The target is a NIPSNAP family protein from Halopseudomonas, or possibly one domain of it, with the sequence MITCHVKYVIDPYQLAAFERYSRQWIGIVGRMGGVHHGYFLPSEGANNVAYCLFSFPSLADYERYRQQAAEDAECVRLVEEATALKFIVSYERSFVRPVLESL

The starting design is a 69-residue minibinder with the sequence GESIEELLKKYAKGDISPEDRRELLRAAVKAYRRDREEFAEILKFIKKNGTPEQLEQFVEFIENMLNFQ

The predicted pose of the binder on its target:
């Protein structure tokens, strides 16, 4: 199992838009064979940093998800909206090995 | 459905429905991944016939589509 970790720098004036985007993406990952662990939005500290974590059985399964997402109408709509509103300023994606008690 | 050329003409003129725009964008992402020459022709068309804003938004969309997930 491999976990995708994403750190987002977001527009703090558009947190509501980022949250709506995040809710949709949780469902998308699930229907494309992943397990989403959630988005984590600013609470205390920095007001413009968010994180998300989701997992696939392998990097090959992650790459199949990316190919499927690239051709998915919902994904295209969400990314087009995010591009137009610019609520994601930057991001850093990495792949990590999870250590979870219930696994 | 409409050809990529027909969709590109509508896009450049600013007379494209949201659904047609999404169809064009899906085709462009597919071309980027699978047919570098086709993607280059799409990009040239937008650069020549579109506005600087349309070109910027198109390029940003492609980058985001490849990198956000």
């Amino acid at each position: 199992m491999i976990t995708c970790h994403v750190k987002y720098v977001i527009d703090p004036y558009q947190l509501a838009a980022f949250e709506r985007y995040s809710r949709q993406w949780i469902g998308i990952v699930g229907r494309m064979g992943g397990v989403h662990h959630g988005y984590f939005l600013p609470s205390e500290g920095a007001n413009n940093v968010a994180y998300c974590l989701f997992s696939f059985p392998s990097l090959a399964d992650y790459e199949r998800y990316r190919q499927q997402a690239a051709e998915d109408a919902e994904c295209v709509r969400l990314v087009e909206e995010a591009t137009a509103l610019k609520f994601i300023v930057s991001y850093e994606r990495s792949f990590v090995r999870p250590v979870l008690e219930s696994l | 459905g409409e050809s990529i050329e027909e969709l590109l003409k509508k896009y450049a003129k600013g007379d494209i429905s949201p659904e047609d725009r999404r169809e064009l964008l899906r085709a462009a992402v597919k071309a980027y991944r699978r047919d570098r020459e086709e993607f280059a022709e799409i990009l040239k068309f937008i650069k020549k016939n579109g506005t600087p804003e349309q070109l910027e938004q198109f390029v940003e969309f492609i980058e985001n589509m490849l990198n956000f997930q």

The site centers on a largely helical stretch of the target, from Tyr62 to Ala84. It offers a nonpolar patch (Ala70, Cys75, Val76 and Val79) flanked by the acidic Glu71 and Glu80, with Trp25, Ile88, Tyr91 and Arg93 nearby. Helix 2 of the binder presents basic side chains to the two glutamates, helix 4 lays Phe61 and Met65 on the nonpolar patch, and the C-terminal tail reaches the target's aromatic residues. All structures and effects described here are predictions from models, and none has been checked by experiment. Each mutant is made from, and compared with, the best design so far, called the template.

The double replacement Met65Ile/Phe68Tyr is computed to be favorable. In helix 4, Ile65 keeps the methionine's contacts with target Ala70, Val76 and Val79, though not Cys75 in this model. In the tail, Tyr68 still lies against target Ile88 and Tyr91, and adds contact with Val79 and a backbone hydrogen bond to Arg93. A less flexible side chain on the patch or a better seated tail could account for the gain, but the two cannot be separated. Both enter the template.

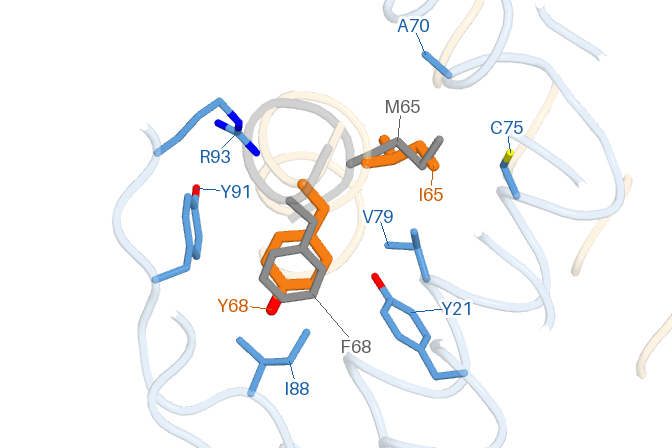
Met65Ile/Phe68Tyr near target Ala70, Val79, Ile88, Tyr91 and Arg93, with old side chains in gray, new ones in orange and target residues in blue. These views use one predicted model apiece and draw its polar contacts as dashes; some don't hold up in repeat predictions, and the text doesn't count them.

Gln57Phe, also in helix 4, is computed to be favorable. The glutamine only grazes target Thr83, whereas the phenylalanine rests on Glu80, Thr83 and Ala84. Its broad ring probably shields the methyl and methylene groups of these residues from water, extending the interface along the target helix. Phe57 joins Ile65 and Tyr68 in the template.

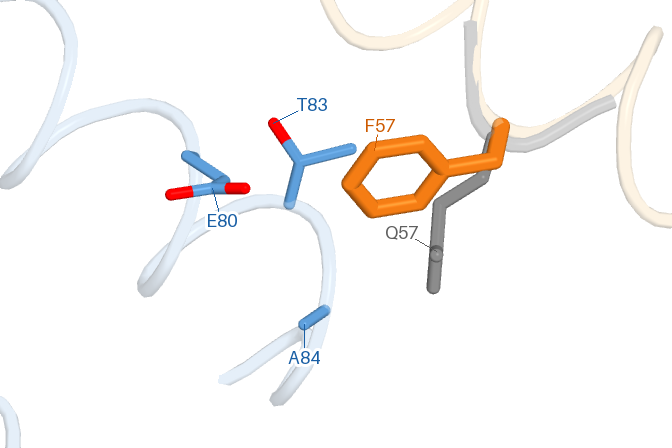
Gln57Phe beside target Glu80, Thr83 and Ala84.

For Phe57Ile/Phe61Ser, the computed effect is strongly unfavorable. Ile57 makes no lasting contact with the target, and Ser61 merely brushes Thr83, giving up the ring's hold on target Val76, Val79 and Glu80. Removing both rings from this face of helix 4 plausibly strips away much of the buried surface, although the share of each is unknown.

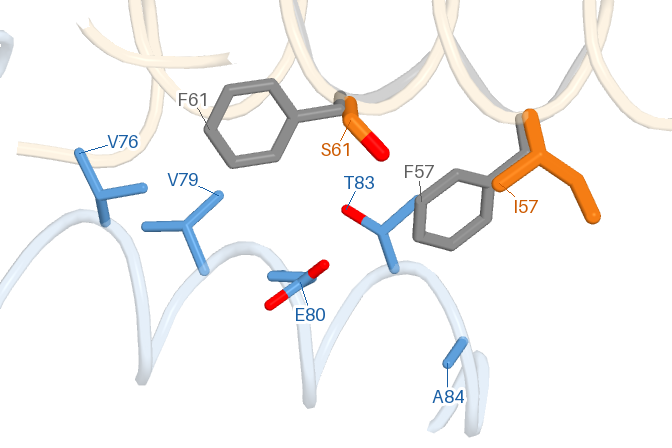
Phe57Ile/Phe61Ser opposite target Val76, Val79, Glu80, Thr83 and Ala84.

Phe57Ala/Asn64His is also computed to be strongly unfavorable. His64 preserves the asparagine's hydrogen bond to target Thr83 and adds some packing there. Ala57, however, is too short to cover Glu80, Thr83 and Ala84, and binder Arg22 loses its salt bridge to Glu80. The missing ring is the likelier cause, though a cost from histidine cannot be excluded.

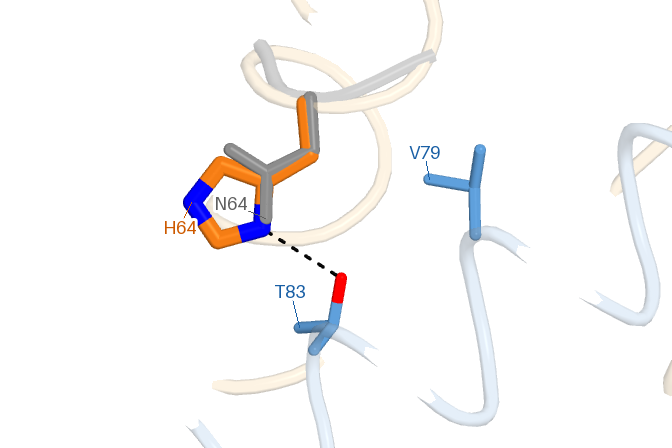
Asn64His near target Val79 and Thr83.

The tail mutant Tyr68Ile/Gln69His is computed to be about neutral, so the template is kept. Ile68 leaves target Ile88 and Tyr91 for Trp25, Tyr65 and Ala69, the surface that binder Gln69 had occupied. His69 moves to target Val6, Tyr8 and Tyr91 and forms a hydrogen bond with Tyr8. The tail appears to exchange one arrangement for another of similar worth.

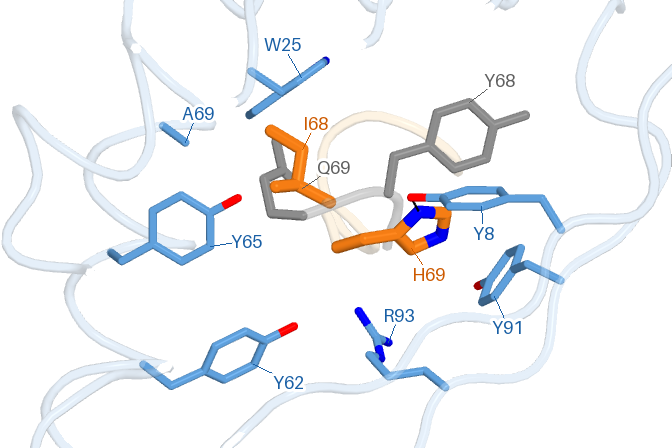
Tyr68Ile/Gln69His among target Tyr8, Trp25, Tyr65, Ala69 and Tyr91.

Val29Ala/Leu66Met makes little computed difference and is not adopted. Shortening residue 29 in helix 2 nearly removes its contact with target Ala70. Met66 in helix 4 picks up contact with that alanine while keeping the backbone hydrogen bond to target Arg66. Either one contact offsets the other, or neither matters much.

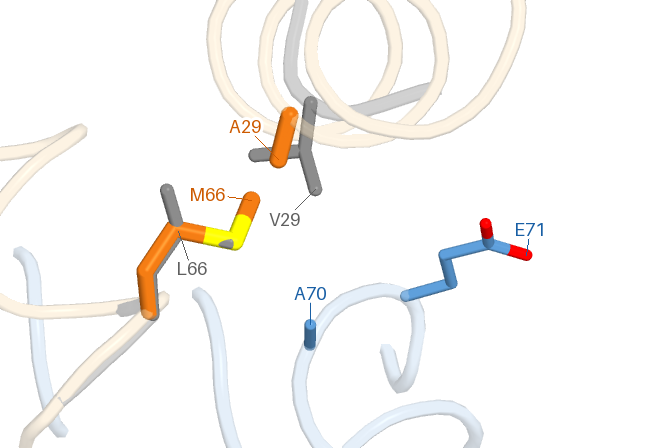
Val29Ala/Leu66Met near target Ala70 and Glu71.

With Gly1Ser/Leu66Met, the computed result is again essentially unchanged, and the template stands. The binder's first residue has no persistent target contact as glycine or serine. Met66 shows only the hydrogen bond to target Arg66 that leucine also makes, a main-chain interaction that needs no particular side chain.

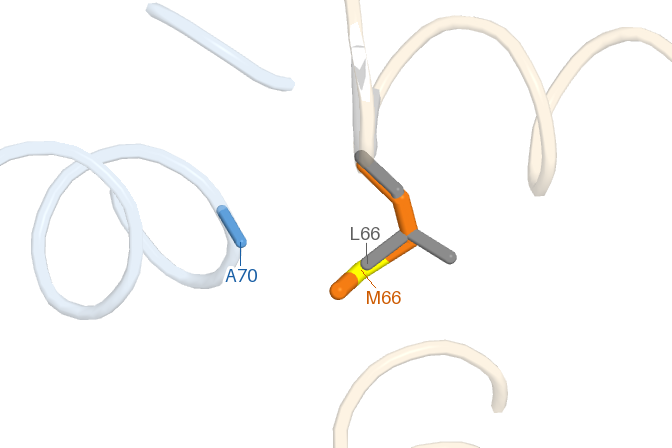
Leu66Met beside target Ala70.

Phe57Met/Tyr68Ile is computed to be unfavorable. Met57 reaches target Thr83 and Ala84 but misses Glu80, so the flexible chain seems only a partial substitute for the ring. Ile68 again abandons target Ile88 and Tyr91, settling against Trp25, Arg66, Ala69, Cys75 and Val79. Either replacement could be responsible.

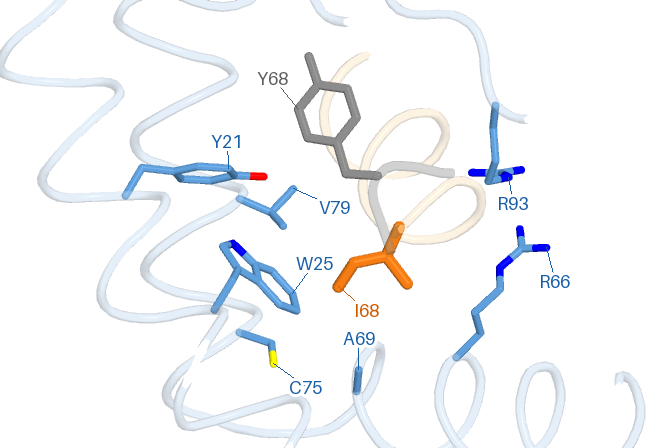
Tyr68Ile with target Trp25, Arg66, Ala69, Cys75 and Val79.

A strongly unfavorable effect is computed for Val29Leu/Phe57Arg. Leu29 contacts target Ala70 just as valine does, but Arg57 finds no stable partner, even with the acidic Glu80 nearby. This suggests that nonpolar cover serves position 57 better than charge. Binder Arg26 and Lys30 also lose packing, against Ala73 and Glu71 respectively, so the larger leucine may be disturbing helix 2 as well.

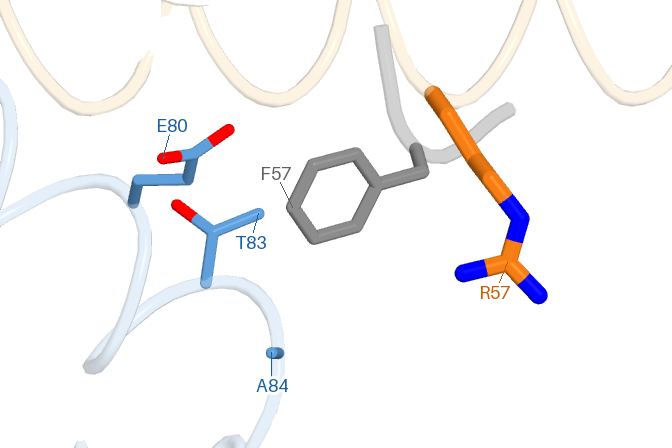
Phe57Arg opposite target Glu80, Thr83 and Ala84.

On its own, Gln69His is computed to be unfavorable. The binder's terminal glutamine lies against target Trp25, Tyr65 and Ala69. Histidine keeps Trp25 and forms hydrogen bonds with target Tyr8 and Tyr21, but leaves Tyr65 and Ala69. The new bonds apparently fail to repay the lost packing. In the neutral Tyr68Ile/Gln69His mutant, Ile68 covers that vacated surface, which may explain the difference.

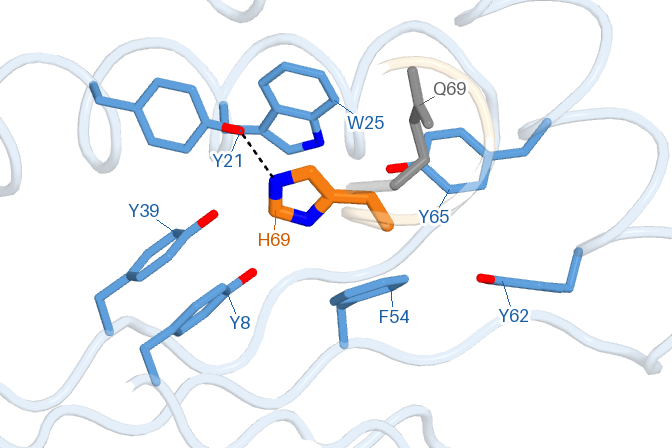
Gln69His among target Tyr8, Tyr21, Trp25, Tyr62 and Tyr65.

The pair Arg21His/Asn67Phe has an unfavorable computed effect. In helix 2, Arg21 lies along target Glu80 and forms a salt bridge with it, whereas the shorter, mostly uncharged histidine scarcely reaches it. Phe67, at the end of helix 4, retains the backbone hydrogen bond to target Arg93 but gains nothing from its ring. The broken ion pair is the more evident explanation, though it is not isolated.

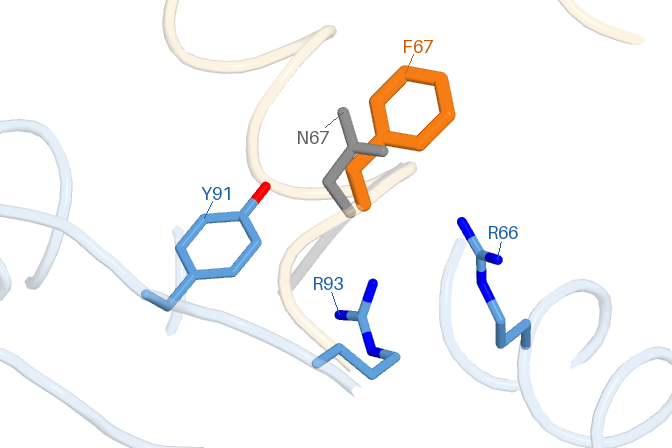
Asn67Phe near target Arg66, Tyr91 and Arg93.

Leu66Met alone is computed to be about neutral and is not carried forward. The backbone hydrogen bond to target Arg66 persists, and the methionine adds no contact. This implies that Val29Ala and Gly1Ser, its earlier companions, also have little effect. Binder Arg22 stops packing against Glu80 here, so that contact seems dispensable.

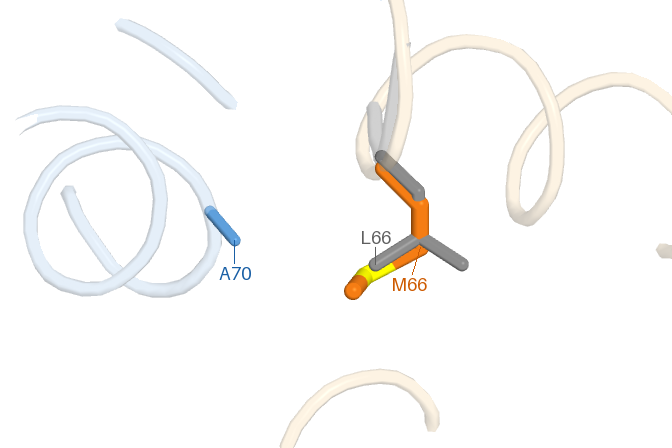
Leu66Met near target Ala70.

Arg34Ala/Gln69Val is computed to be unfavorable. Alanine removes the salt bridge from helix 2 to target Glu71. Val69 stays on target Trp25 and Ala69 but trades Tyr65 for Arg66, while binder Ile65 slips off Val76. A new hydrogen bond from binder Asn67 to target Tyr91 does not appear to compensate, and the cost may arise at either position.

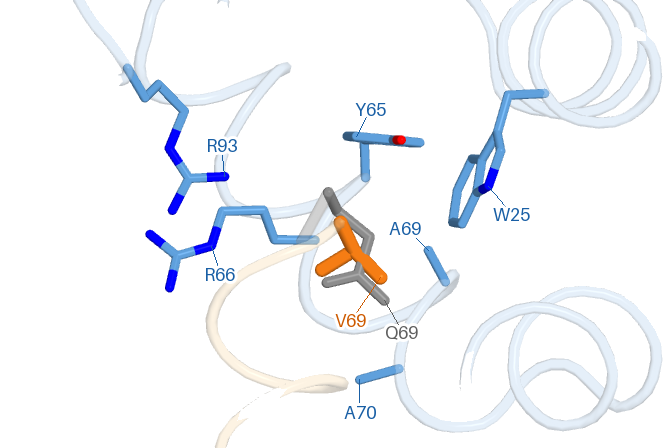
Gln69Val with target Trp25, Tyr65, Arg66 and Ala69.

For Arg26Ile/Ile65Tyr, the computed outcome is strongly unfavorable. Ile26 in helix 2 maintains contact with target Ala73 and Val76 but cannot supply the arginine's hydrogen bond to the Glu71 backbone. The template's Ile65 sits against target Ala70, Cys75, Val76 and Val79, and tyrosine retains only Ala70. A long ring with a polar tip probably fits this patch poorly, although both losses may contribute.

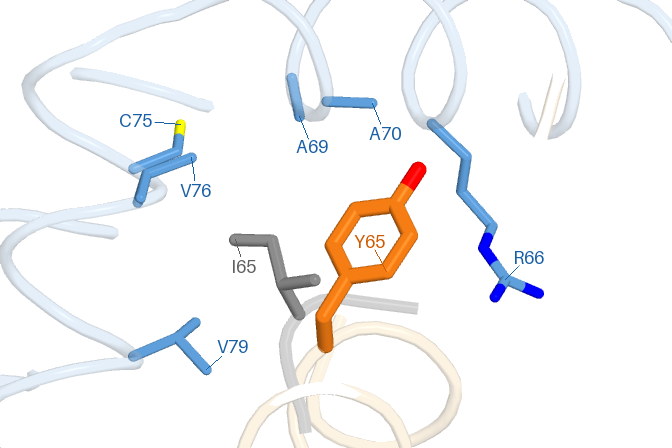
Ile65Tyr against target Ala70, Cys75, Val76 and Val79.

The single replacement Arg34Leu is computed to be unfavorable. Leucine cannot form the salt bridge with target Glu71 and makes no sustained contact in its place. With no other replacement involved, this is good evidence that the ion pair matters, and it could also account for the result with Arg34Ala/Gln69Val.

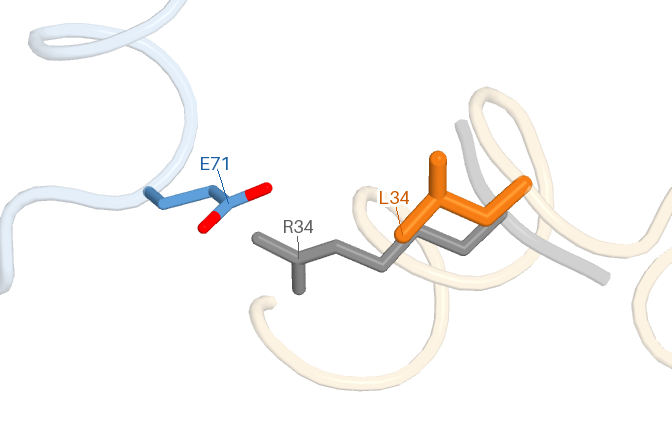
Arg34Leu opposite target Glu71.

Ile65Leu/Asn67Gln is computed to be strongly unfavorable. Leu65 keeps target Ala70 and Val79 but loses Cys75 and Val76. Gln67 gains packing and a hydrogen bond with target Tyr91 while retaining the backbone bond to Arg93. Since the visible loss is mainly at position 65, the patch may distinguish even between isomers and prefer the β-branched shape of isoleucine. An effect of Gln67 remains possible.

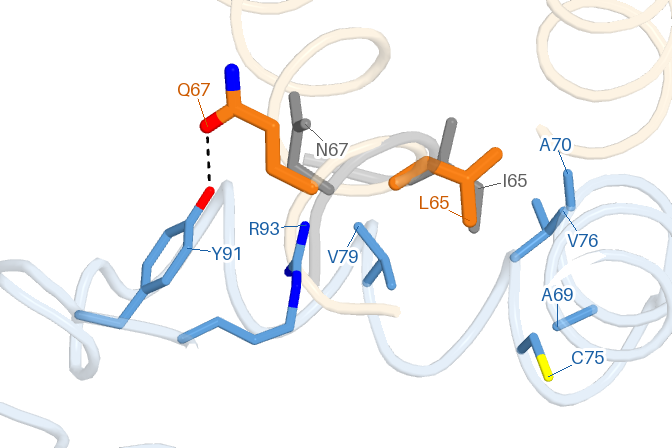
Ile65Leu/Asn67Gln with target Ala70, Cys75, Val76, Val79, Tyr91 and Arg93.

An unfavorable effect is computed for Lys30Gln in helix 2. Both side chains lie against target Glu71, so the contacts do not explain the result. One possibility is that lysine's positive charge is useful near the glutamate even without a direct salt bridge.

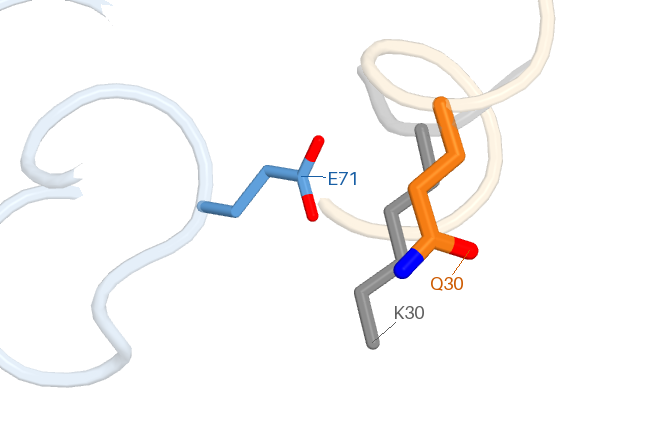
Lys30Gln beside target Glu71.

Arg22His/Phe57Asn is computed to be unfavorable. His22 in helix 2 remains against target Arg77 but exchanges the salt bridge with Glu80 for a hydrogen bond. Asn57 only skims Thr83, much like the original glutamine. Giving up the ring could suffice to explain the result, and the weaker pairing with Glu80 may add to it.

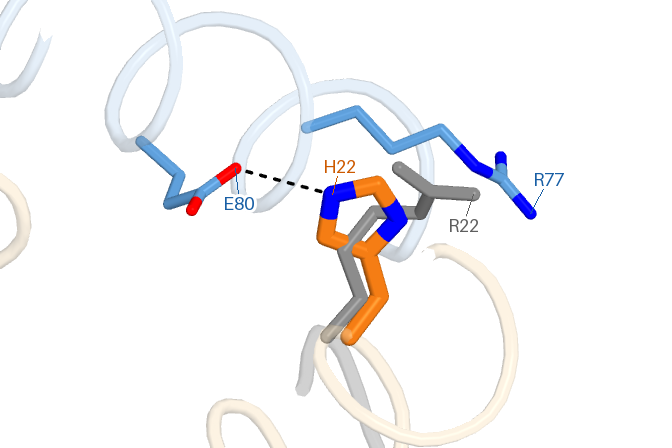
Arg22His near target Arg77 and Glu80.

The best design overall is therefore Gln57Phe/Met65Ile/Phe68Tyr, which is computed to be much more favorable than the start and has a confidently predicted interface. Its sequence is GESIEELLKKYAKGDISPEDRRELLRAAVKAYRRDREEFAEILKFIKKNGTPEQLEFFVEFIENILNYQ

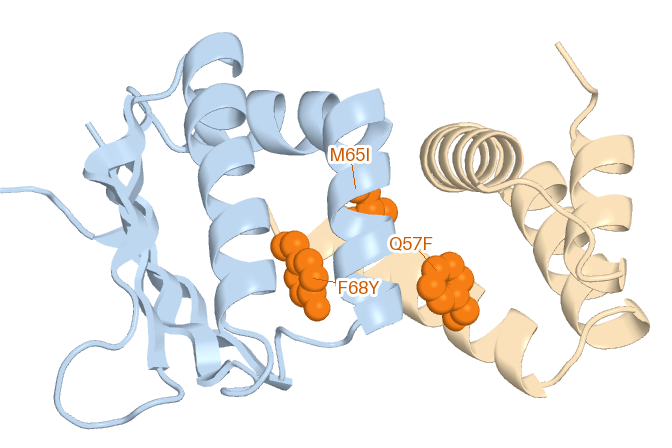
The final complex, with the target in pale blue, the binder in pale orange and the side chains that differ from the start as orange spheres.

For this target, the predictions favor a binder whose helix 4 presents a continuous nonpolar face. Phenylalanine at position 57, covering target Glu80, Thr83 and Ala84, is the best-supported choice. Phe61 over Val76, Val79 and Glu80 and Ile65 on the Ala70 and Cys75 side of the patch complete that face, although these positions were varied only alongside others. Binder Glu60 and Asn64 line its edge, pairing with target Lys86 and Thr83.

On helix 2, the predictions favor positive charge facing the target's glutamates: Arg34 and Lys30 toward Glu71 and, on less direct evidence, Arg21 and Arg22 toward Glu80, with Arg26 bonding to the Glu71 backbone. In the tail, they favor Tyr68 against target Val79, Ile88 and Tyr91 and Gln69 against Trp25, Tyr65 and Ala69, though isoleucine and histidine together do about as well. Positions 1, 29 and 66 tolerate serine, alanine and methionine, respectively. The changes to avoid, on these predictions, are removing the rings at 57 and 61, placing leucine or tyrosine at 65, neutralizing the basic residues of helix 2, and trading close packing for extra hydrogen bonds.